The target was an adhesin-like protein from Methanobrevibacter.

Target sequence: MLYYRGAGWADWDLDNFGSRISYIDDFPFNILKALLSYFETGDEQSVEFNAEGWFYTFKFSSDVRVGERVIYESTIDFANDFICEIEERMGLWAFFPSRRTSDEDYYELVDLIVKIRTELLDKDLINKWIDIISQS

Starting minibinder sequence: MSEEEIEEIIADIRKTLKRKEKVFDEIIDEIMKGYDEDKKEAVKERYRDRFEKLEERLIKVIEEAAKKQ

Here is the predicted structure of the unmutated complex.
């Protein structure tokens, strides 16, 4: 889903969406914060990207959209895939934004990941255990 | 649903969350490789509190759902 190009550039590489990501954006913190807010509130969240020549906006609700295009049918599935990809290269992604340079920035990335993983687990287990009881 | 059946489900919830907590410990150990043990333990303590709250919520939901039967 992500490709690191270098020199302050990355790319979205999705089946139905591709665009560049500039290090002037607070990526991936902006996405993780929006995901966390969506899981905590249920309200649609938006993340604008400045691709240095044009703008695009991710919207997180039950699905993930850019403009009218559905990028992921499930925001939960997007969050799982996204977190897995960030975790594989933590040192790269924690310091991708031009303003992110310290150990505290790394700790913030870890904290966001843990919070989102806990939210995802909560949703999964509640539904699973309720289903078991209703079958009794 | 019998009280015994409900307590068995609650025991399973606790066991499941304990296993998931261990998975989170392993994730933290990997992504914080090379960081101070104090920093790792601080992160682990934060989500242990979240796991306790999750356990309480799941038990409450289960007990409430069982009353509707």
């Amino acid at each position: 889903m992500l490709y690191y190009r270098g020199a302050g550039w990355a790319d979205w590489d999705l089946d139905n969406f591709g665009s560049r990501i500039s290090y002037i954006d607070d990526f991936p913190f902006n996405i993780l914060k929006a995901l966390l807010s969506y899981f905590e509130t249920g309200d649609e969240q938006s993340v604008e990207f400045n691709a240095e020549g044009w703008f695009y906006t991710f919207k997180f609700s039950s699905d993930v959209r850019v403009g009218e295009r559905v990028i992921y049918e499930s925001t939960i599935d997007f969050a799982n895939d996204f977190i897995c990809e960030i975790e594989e290269r933590m040192g790269l992604w924690a310091f991708f934004p031009s303003r992110r340079t310290s150990d505290e920035d790394y700790y913030e990335l870890v904290d966001l990941i843990v919070k989102i993983r806990t939210e995802l687990l909560d949703k999964d287990l509640i539904n699973k255990w309720i289903d078991i009881i209703s079958q009794s | 649903m019998s009280e015994e059946e409900i307590e068995e489900i609650i025991a399973d919830i606790r066991k499941t969350l304990k296993r998931k907590e261990k998975v989170f410990d392993e994730i933290i150990d990997e992504i914080m490789k090379g960081y101070d043990e104090d920093k790792k333990e601080a992160v682990k303590e934060r989500y242990r509190d979240r796991f306790e709250k999750l356990e309480e919520r799941l038990i409450k939901v289960i007990e409430e759902a069982a009353k509707k039967q």

All structures and binding changes here came from a computational model's assessment of predicted interfaces, and none was measured.

## Positions 12 and 31

The first candidate, D12E+I31E, was built from the starting design, our initial parent, and was predicted to bind far more weakly. The binder's Asp12 had rested against the target's Trp129. Its Ile31 had touched the target's Glu87, Met90 and Val110 and hydrogen-bonded to Tyr106 through the backbone. No reliable complex emerged with the glutamates. A negative charge beside Glu87 was a plausible cause, though either mutation could have contributed.

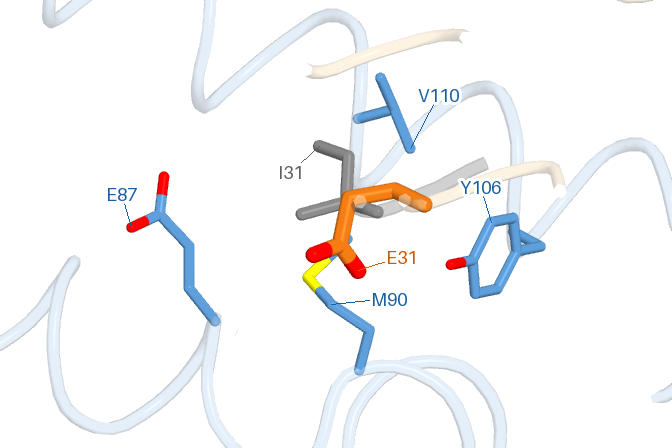
I31E near the target's Glu87, Met90, Tyr106 and Val110, with the old side chain gray, the new one orange and target residues blue. Throughout, dashed lines are the polar contacts of just the one model drawn; only those that persist from model to model count as bonds in the text.

## Positions 46 and 62

The predicted interface for R46H+I62W was much worse than the parent's. Arg46 had formed a salt bridge with the target's Asp111, and Ile62 had lain against the target's Trp129 and Ile133. The candidate found no dependable placement. Histidine is shorter than arginine and mostly neutral, while tryptophan needs much more room than isoleucine, so both were suspects.

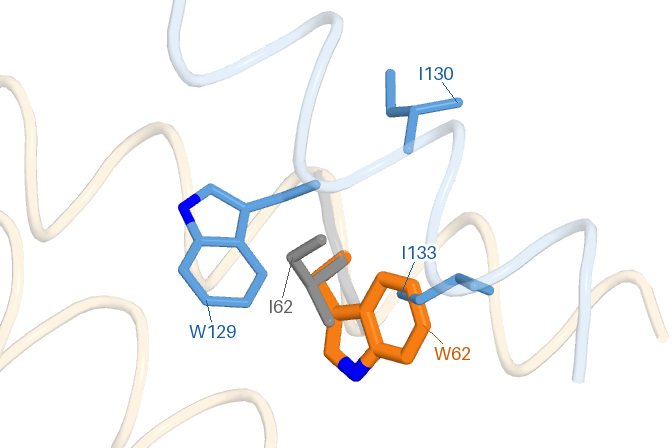
I62W, overlaid on the parent's pose, near the target's Trp129, Ile130 and Ile133.

## Position 35

With Y35D, predicted binding weakened sharply. Tyr35, in the loop between the binder's two helices, had nestled against the target's Tyr106 and Tyr107. Aspartate left the binding mode uncertain, presumably because a small, charged group could not cover those rings.

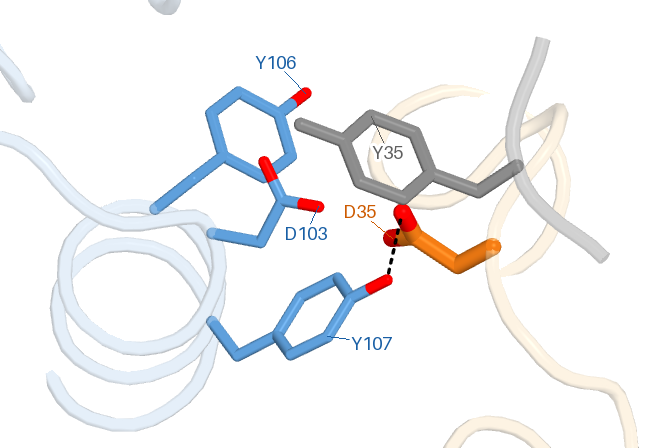
Y35D beside the target's Asp103, Tyr106 and Tyr107.

## Positions 31 and 35

Swapping in I31H+Y35I left a far weaker predicted binder, without a convincing bound structure. A polar ring replaced the isoleucine against the target's Met90 and Val110, and a branched side chain replaced the ring against its Tyr106 and Tyr107. Either could have spoiled the packing.

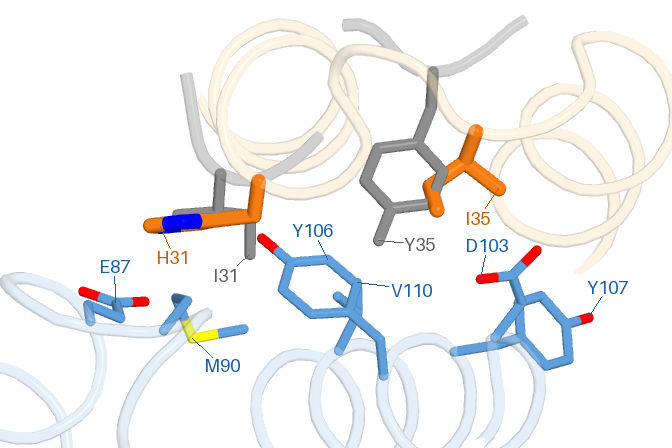
I31H+Y35I among the target's Glu87, Met90, Asp103, Tyr106, Tyr107 and Val110.

## Position 17

The L17V candidate was computed to be a weaker binder than its parent. Leu17, on the first helix, had leaned on the target's Leu125, which the shorter valine only grazed. The binder's Met1 picked up the target's Ser136, but the second helix lost packing against the target's Leu121 and Trp129 and a salt bridge to its Asp122. Leucine's reach apparently helped seat both helices.

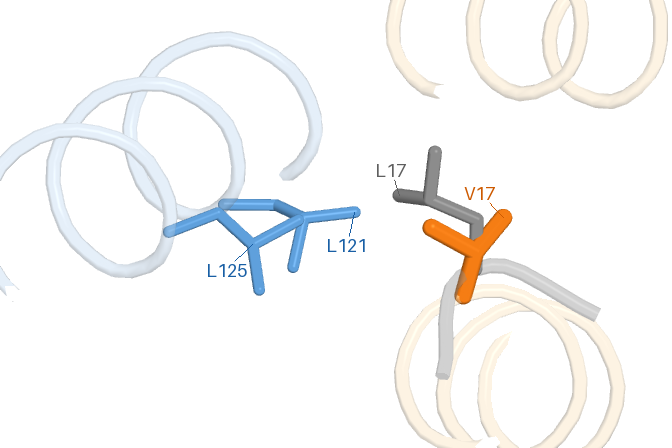
L17V with the target's Leu121 and Leu125.

## Position 12

For D12F, the modelled interface was far poorer. Asp12 had touched the target's Trp129, and although phenylalanine can stack with tryptophan, no trustworthy complex formed. The contacts did not explain why.

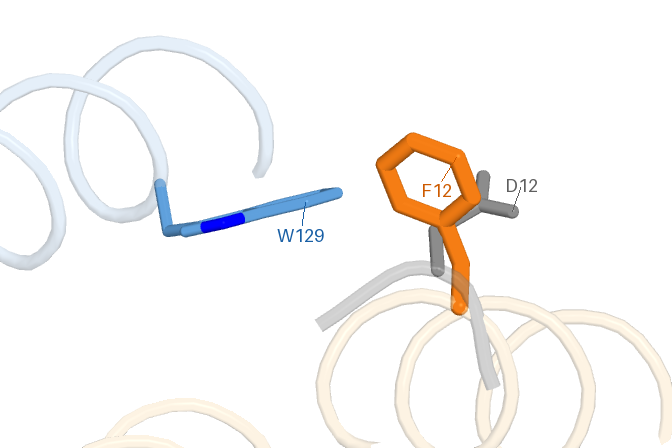
D12F next to the target's Trp129.

## Position 31

With I31K, expected binding fell steeply. Lysine might in principle have paired with the target's Glu87, but the candidate had no settled position on the target. Isoleucine's nonpolar contact with Met90 and Val110 there probably mattered more.

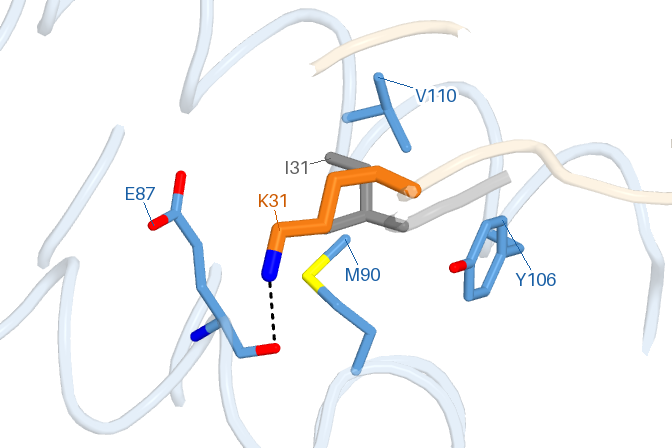
I31K near the target's Glu87, Met90, Tyr106 and Val110.

## Position 35 again

Introducing Y35F left predicted binding about the same, and the parent was retained. Phenylalanine met the target's Tyr106 and Tyr107 just as tyrosine had. Set beside the aspartate result, this suggested that the ring did the work and the hydroxyl was dispensable.

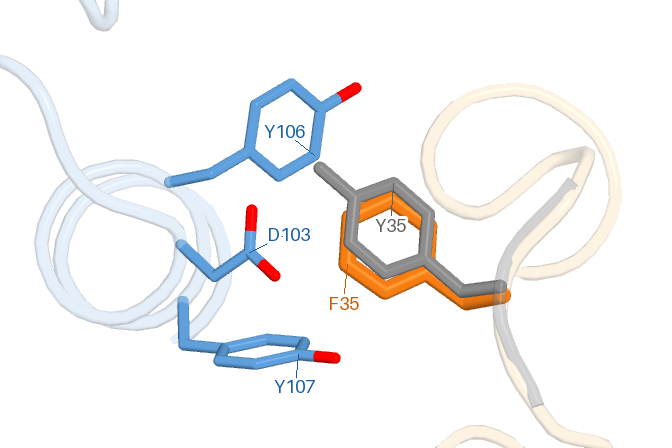
Y35F beside the target's Asp103, Tyr106 and Tyr107.

## Position 46

Built from the same parent, R46F was a much weaker binder in the model. Phenylalanine could not reproduce arginine's salt bridge to the target's Asp111, and no credible arrangement was found. With this mutation standing alone, the charge pair looked important.

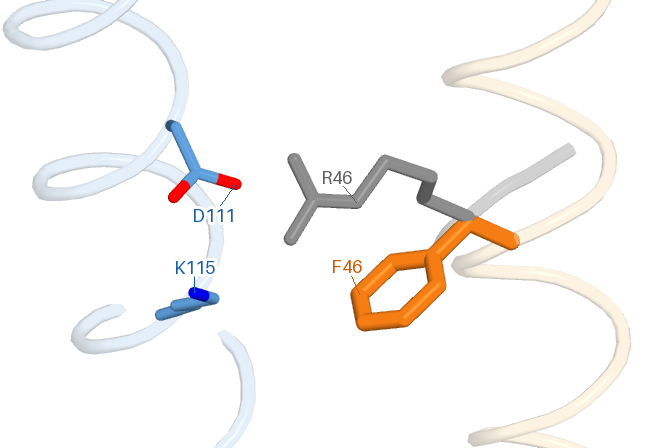
R46F near the target's Asp111 and Lys115.

## Positions 17 and 35

The computed interface for L17Q+Y35I fell well below the parent's, and its geometry was uncertain. Glutamine brought a polar amide where leucine had met the target's Leu125, while isoleucine removed the ring facing the target's Tyr106 and Tyr107. Their effects could not be separated.

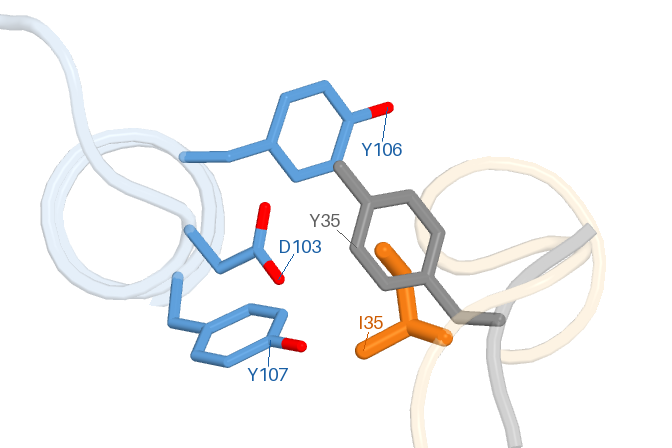
Y35I beside the target's Asp103, Tyr106 and Tyr107.

## Position 31 again

With I31R, predicted binding dropped heavily, and no reliable pose replaced isoleucine's contacts with the target's Glu87, Met90 and Val110. Every charged or polar replacement here had now fared badly, lysine and arginine on their own, which pointed to a site preferring a nonpolar side chain.

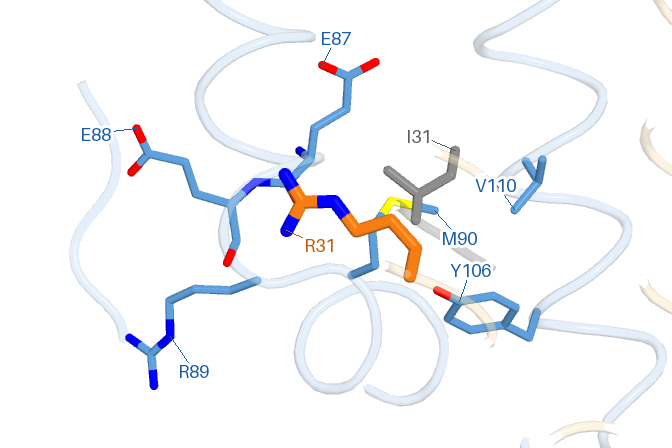
I31R among the target's Glu87, Glu88, Arg89, Met90, Tyr106 and Val110.

## Position 43

Swapping in V43F gave a stronger predicted binder, which became the parent. Val43, on the second helix, had touched only the target's Val110, whereas phenylalanine also reached Asp111. The binder's Leu54 gained the target's Ile126, while its Tyr47 lost the target's Val114. The larger hydrophobic side chain probably filled space that valine had left open.

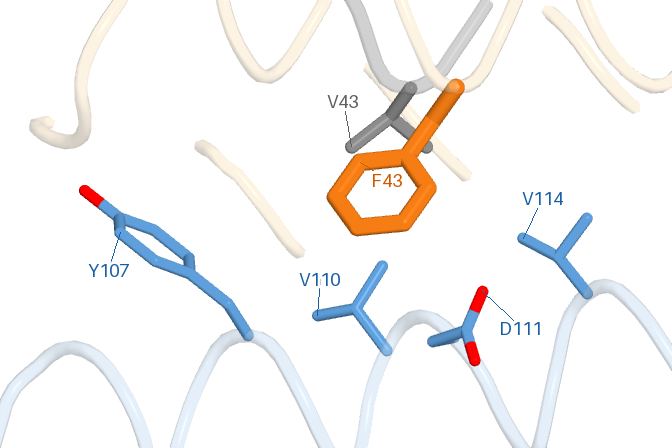
V43F with the target's Tyr107, Val110, Asp111 and Val114.

## Positions 39 and 54

The K39R+L54Y candidate, built on V43F, was predicted to bind far less well and lacked a dependable pose. Lys39 had lain along the target's Tyr107, and Leu54 against its Leu121, Asp122 and Ile126. Arginine preserved the charge, so crowding by tyrosine seemed the likelier problem, though neither mutation was tested alone.

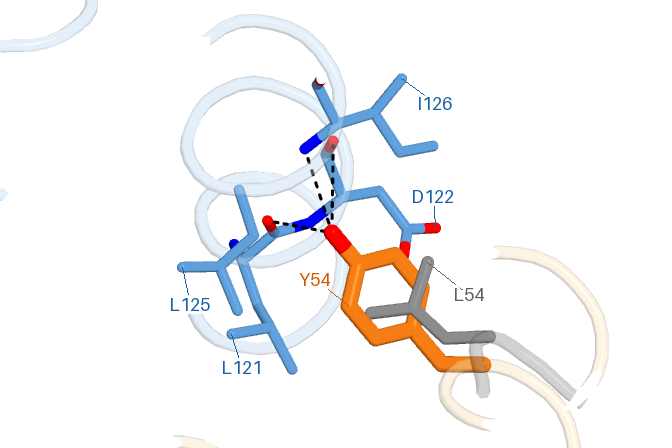
L54Y among the target's Leu121, Asp122, Leu125 and Ile126.

## Position 24

The interface predicted for F24Q was much worse than the parent's. Phe24, on the first helix, had covered the target's Arg117 and Thr118, while glutamine touched Val114 instead. Contacts shifted elsewhere too, including a new hydrogen bond from the binder's Tyr47 to the backbone of the target's Asp111. Evidently these did not make up for losing a broad, nonpolar ring.

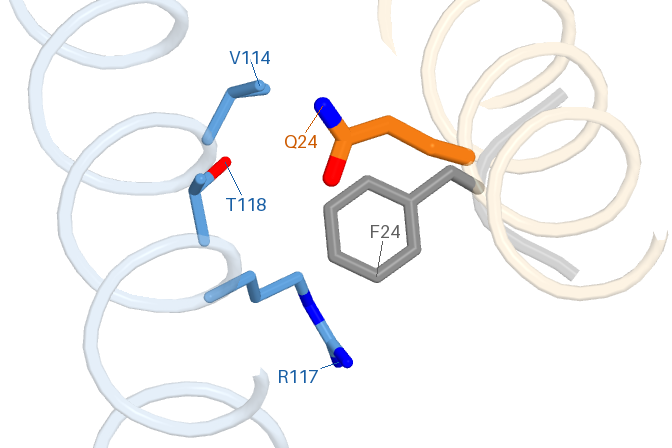
F24Q near the target's Val114, Arg117 and Thr118.

## Position 12 again

With D12L, modelled binding weakened. Leucine kept aspartate's contact with the target's Trp129, and the binder's Met1 and Tyr47 gained the target's Ile133 and Val114, respectively. The contacts therefore did not account for the decline, but neither hydrophobic replacement at this position had helped.

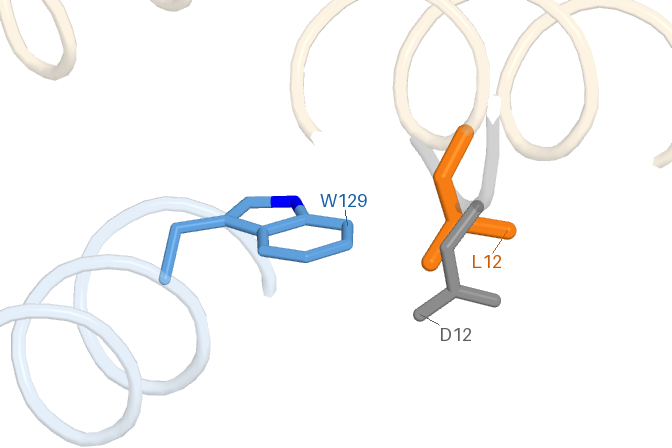
D12L next to the target's Trp129.

## Position 43 again

Introducing F43H left a far weaker predicted binder. Phenylalanine had pressed against the target's Val110 and Asp111, but histidine yielded no convincing complex. Since even valine had supported a pose, nonpolar character seemed to matter more than having a ring.

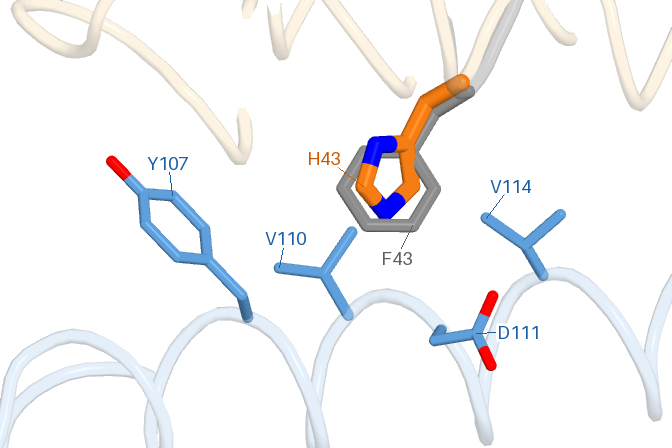
F43H with the target's Tyr107, Val110, Asp111 and Val114.

## Positions 20 and 51

Made from the V43F parent, K20E+F51T was predicted to be a far stronger binder, and both mutations were carried forward. Lys20 and Phe51 had each contacted the target's Leu121. Glutamate still did, while threonine hardly reached it.

On the first helix, the binder's Thr16, Leu17 and Phe24 gained the target's Leu125, Leu121 and Val114, respectively. The second helix lost contacts with the target's Ile126 and Trp129, but its Arg46 no longer sat near the target's like-charged Lys115. Removing the bulky ring may have let the helices resettle, or reversing the charge may have helped. Neither mutation could claim the gain alone.

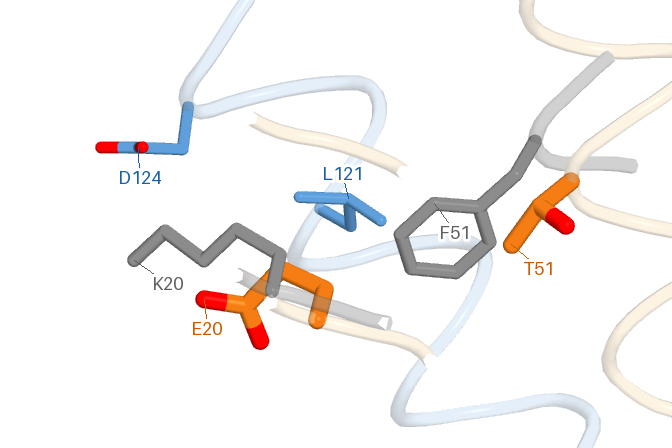
K20E+F51T near the target's Leu121 and Asp124.

## Positions 24 and 31

For F24I+I31E, the expected interface was far worse than the new parent's, with no reliable pose. Phe24 had spanned the target's Val114 and Arg117, and isoleucine offered less surface. Glutamate again put charge into the patch formed by the target's Glu87, Met90 and Val110. Earlier results made both changes plausible causes.

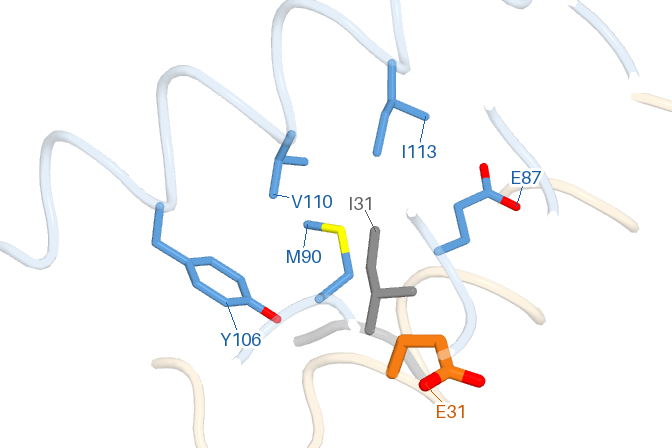
I31E, overlaid on the parent's pose, near the target's Glu87, Met90, Tyr106, Val110 and Ile113.

## Position 58

With L58H, predicted binding improved, and the mutation was kept. Leu58, on the second helix, had packed against the target's Leu125 and Ile126. Histidine preserved both contacts and added hydrogen bonds to the target's Asp122 and Trp129. The first helix shifted, with Ile9 gaining the target's Ile132 and Ile13 trading Trp129 for Leu125. Histidine probably suited this spot because its polar ring found partners without giving up the packing.

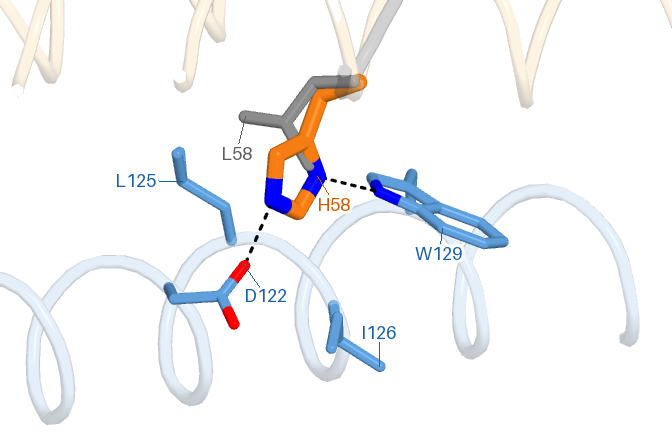
L58H among the target's Asp122, Leu125, Ile126 and Trp129.

## The overall best design

The best design carried K20E+V43F+F51T+L58H. It had a confidently modelled interface and was predicted to bind far better than the start.

Final sequence: MSEEEIEEIIADIRKTLKREEKVFDEIIDEIMKGYDEDKKEAFKERYRDRTEKLEERHIKVIEEAAKKQ

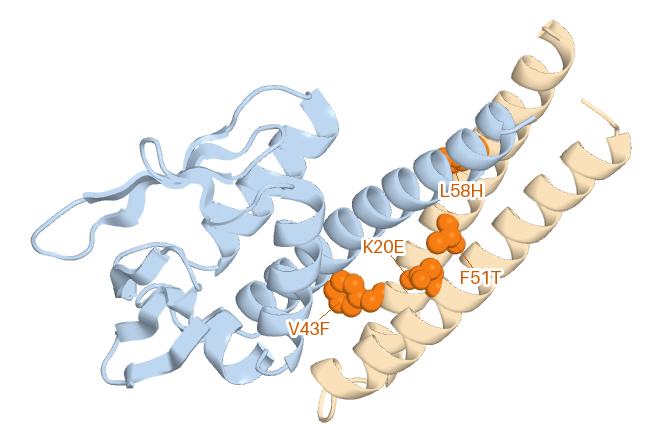
The final complex, with the target pale blue, the binder pale orange and side chains that differ from the start shown as orange spheres.

## What this target wanted

The predictions favored two helices laying nonpolar side chains along the target's helical surface. Near the binder's loop, that meant isoleucine at 31 against the target's Met90 and Val110, tyrosine or phenylalanine at 35 against its Tyr106 and Tyr107, and phenylalanine at 43 against its Val110. Farther along, they favored phenylalanine at 24 over the target's Val114 and Arg117, and leucine at 17 against its Leu121 and Leu125.

Polar groups were favored where they had partners: arginine at 46 with the target's Asp111, and histidine at 58 with its Asp122 and Trp129. The final model also paired the binder's Asp12 with the target's Lys128, and its Arg57 with the target's Asp122. Glutamate at 20 and threonine at 51 were supported only as a pair.

The predictions argued against charge at 31, losing the ring at 24 or 35, histidine at 43, a shorter side chain at 17, and hydrophobic replacements at 12 or 46. Added bulk at 54 and 62 was also suspect, although it was tested only alongside other mutations.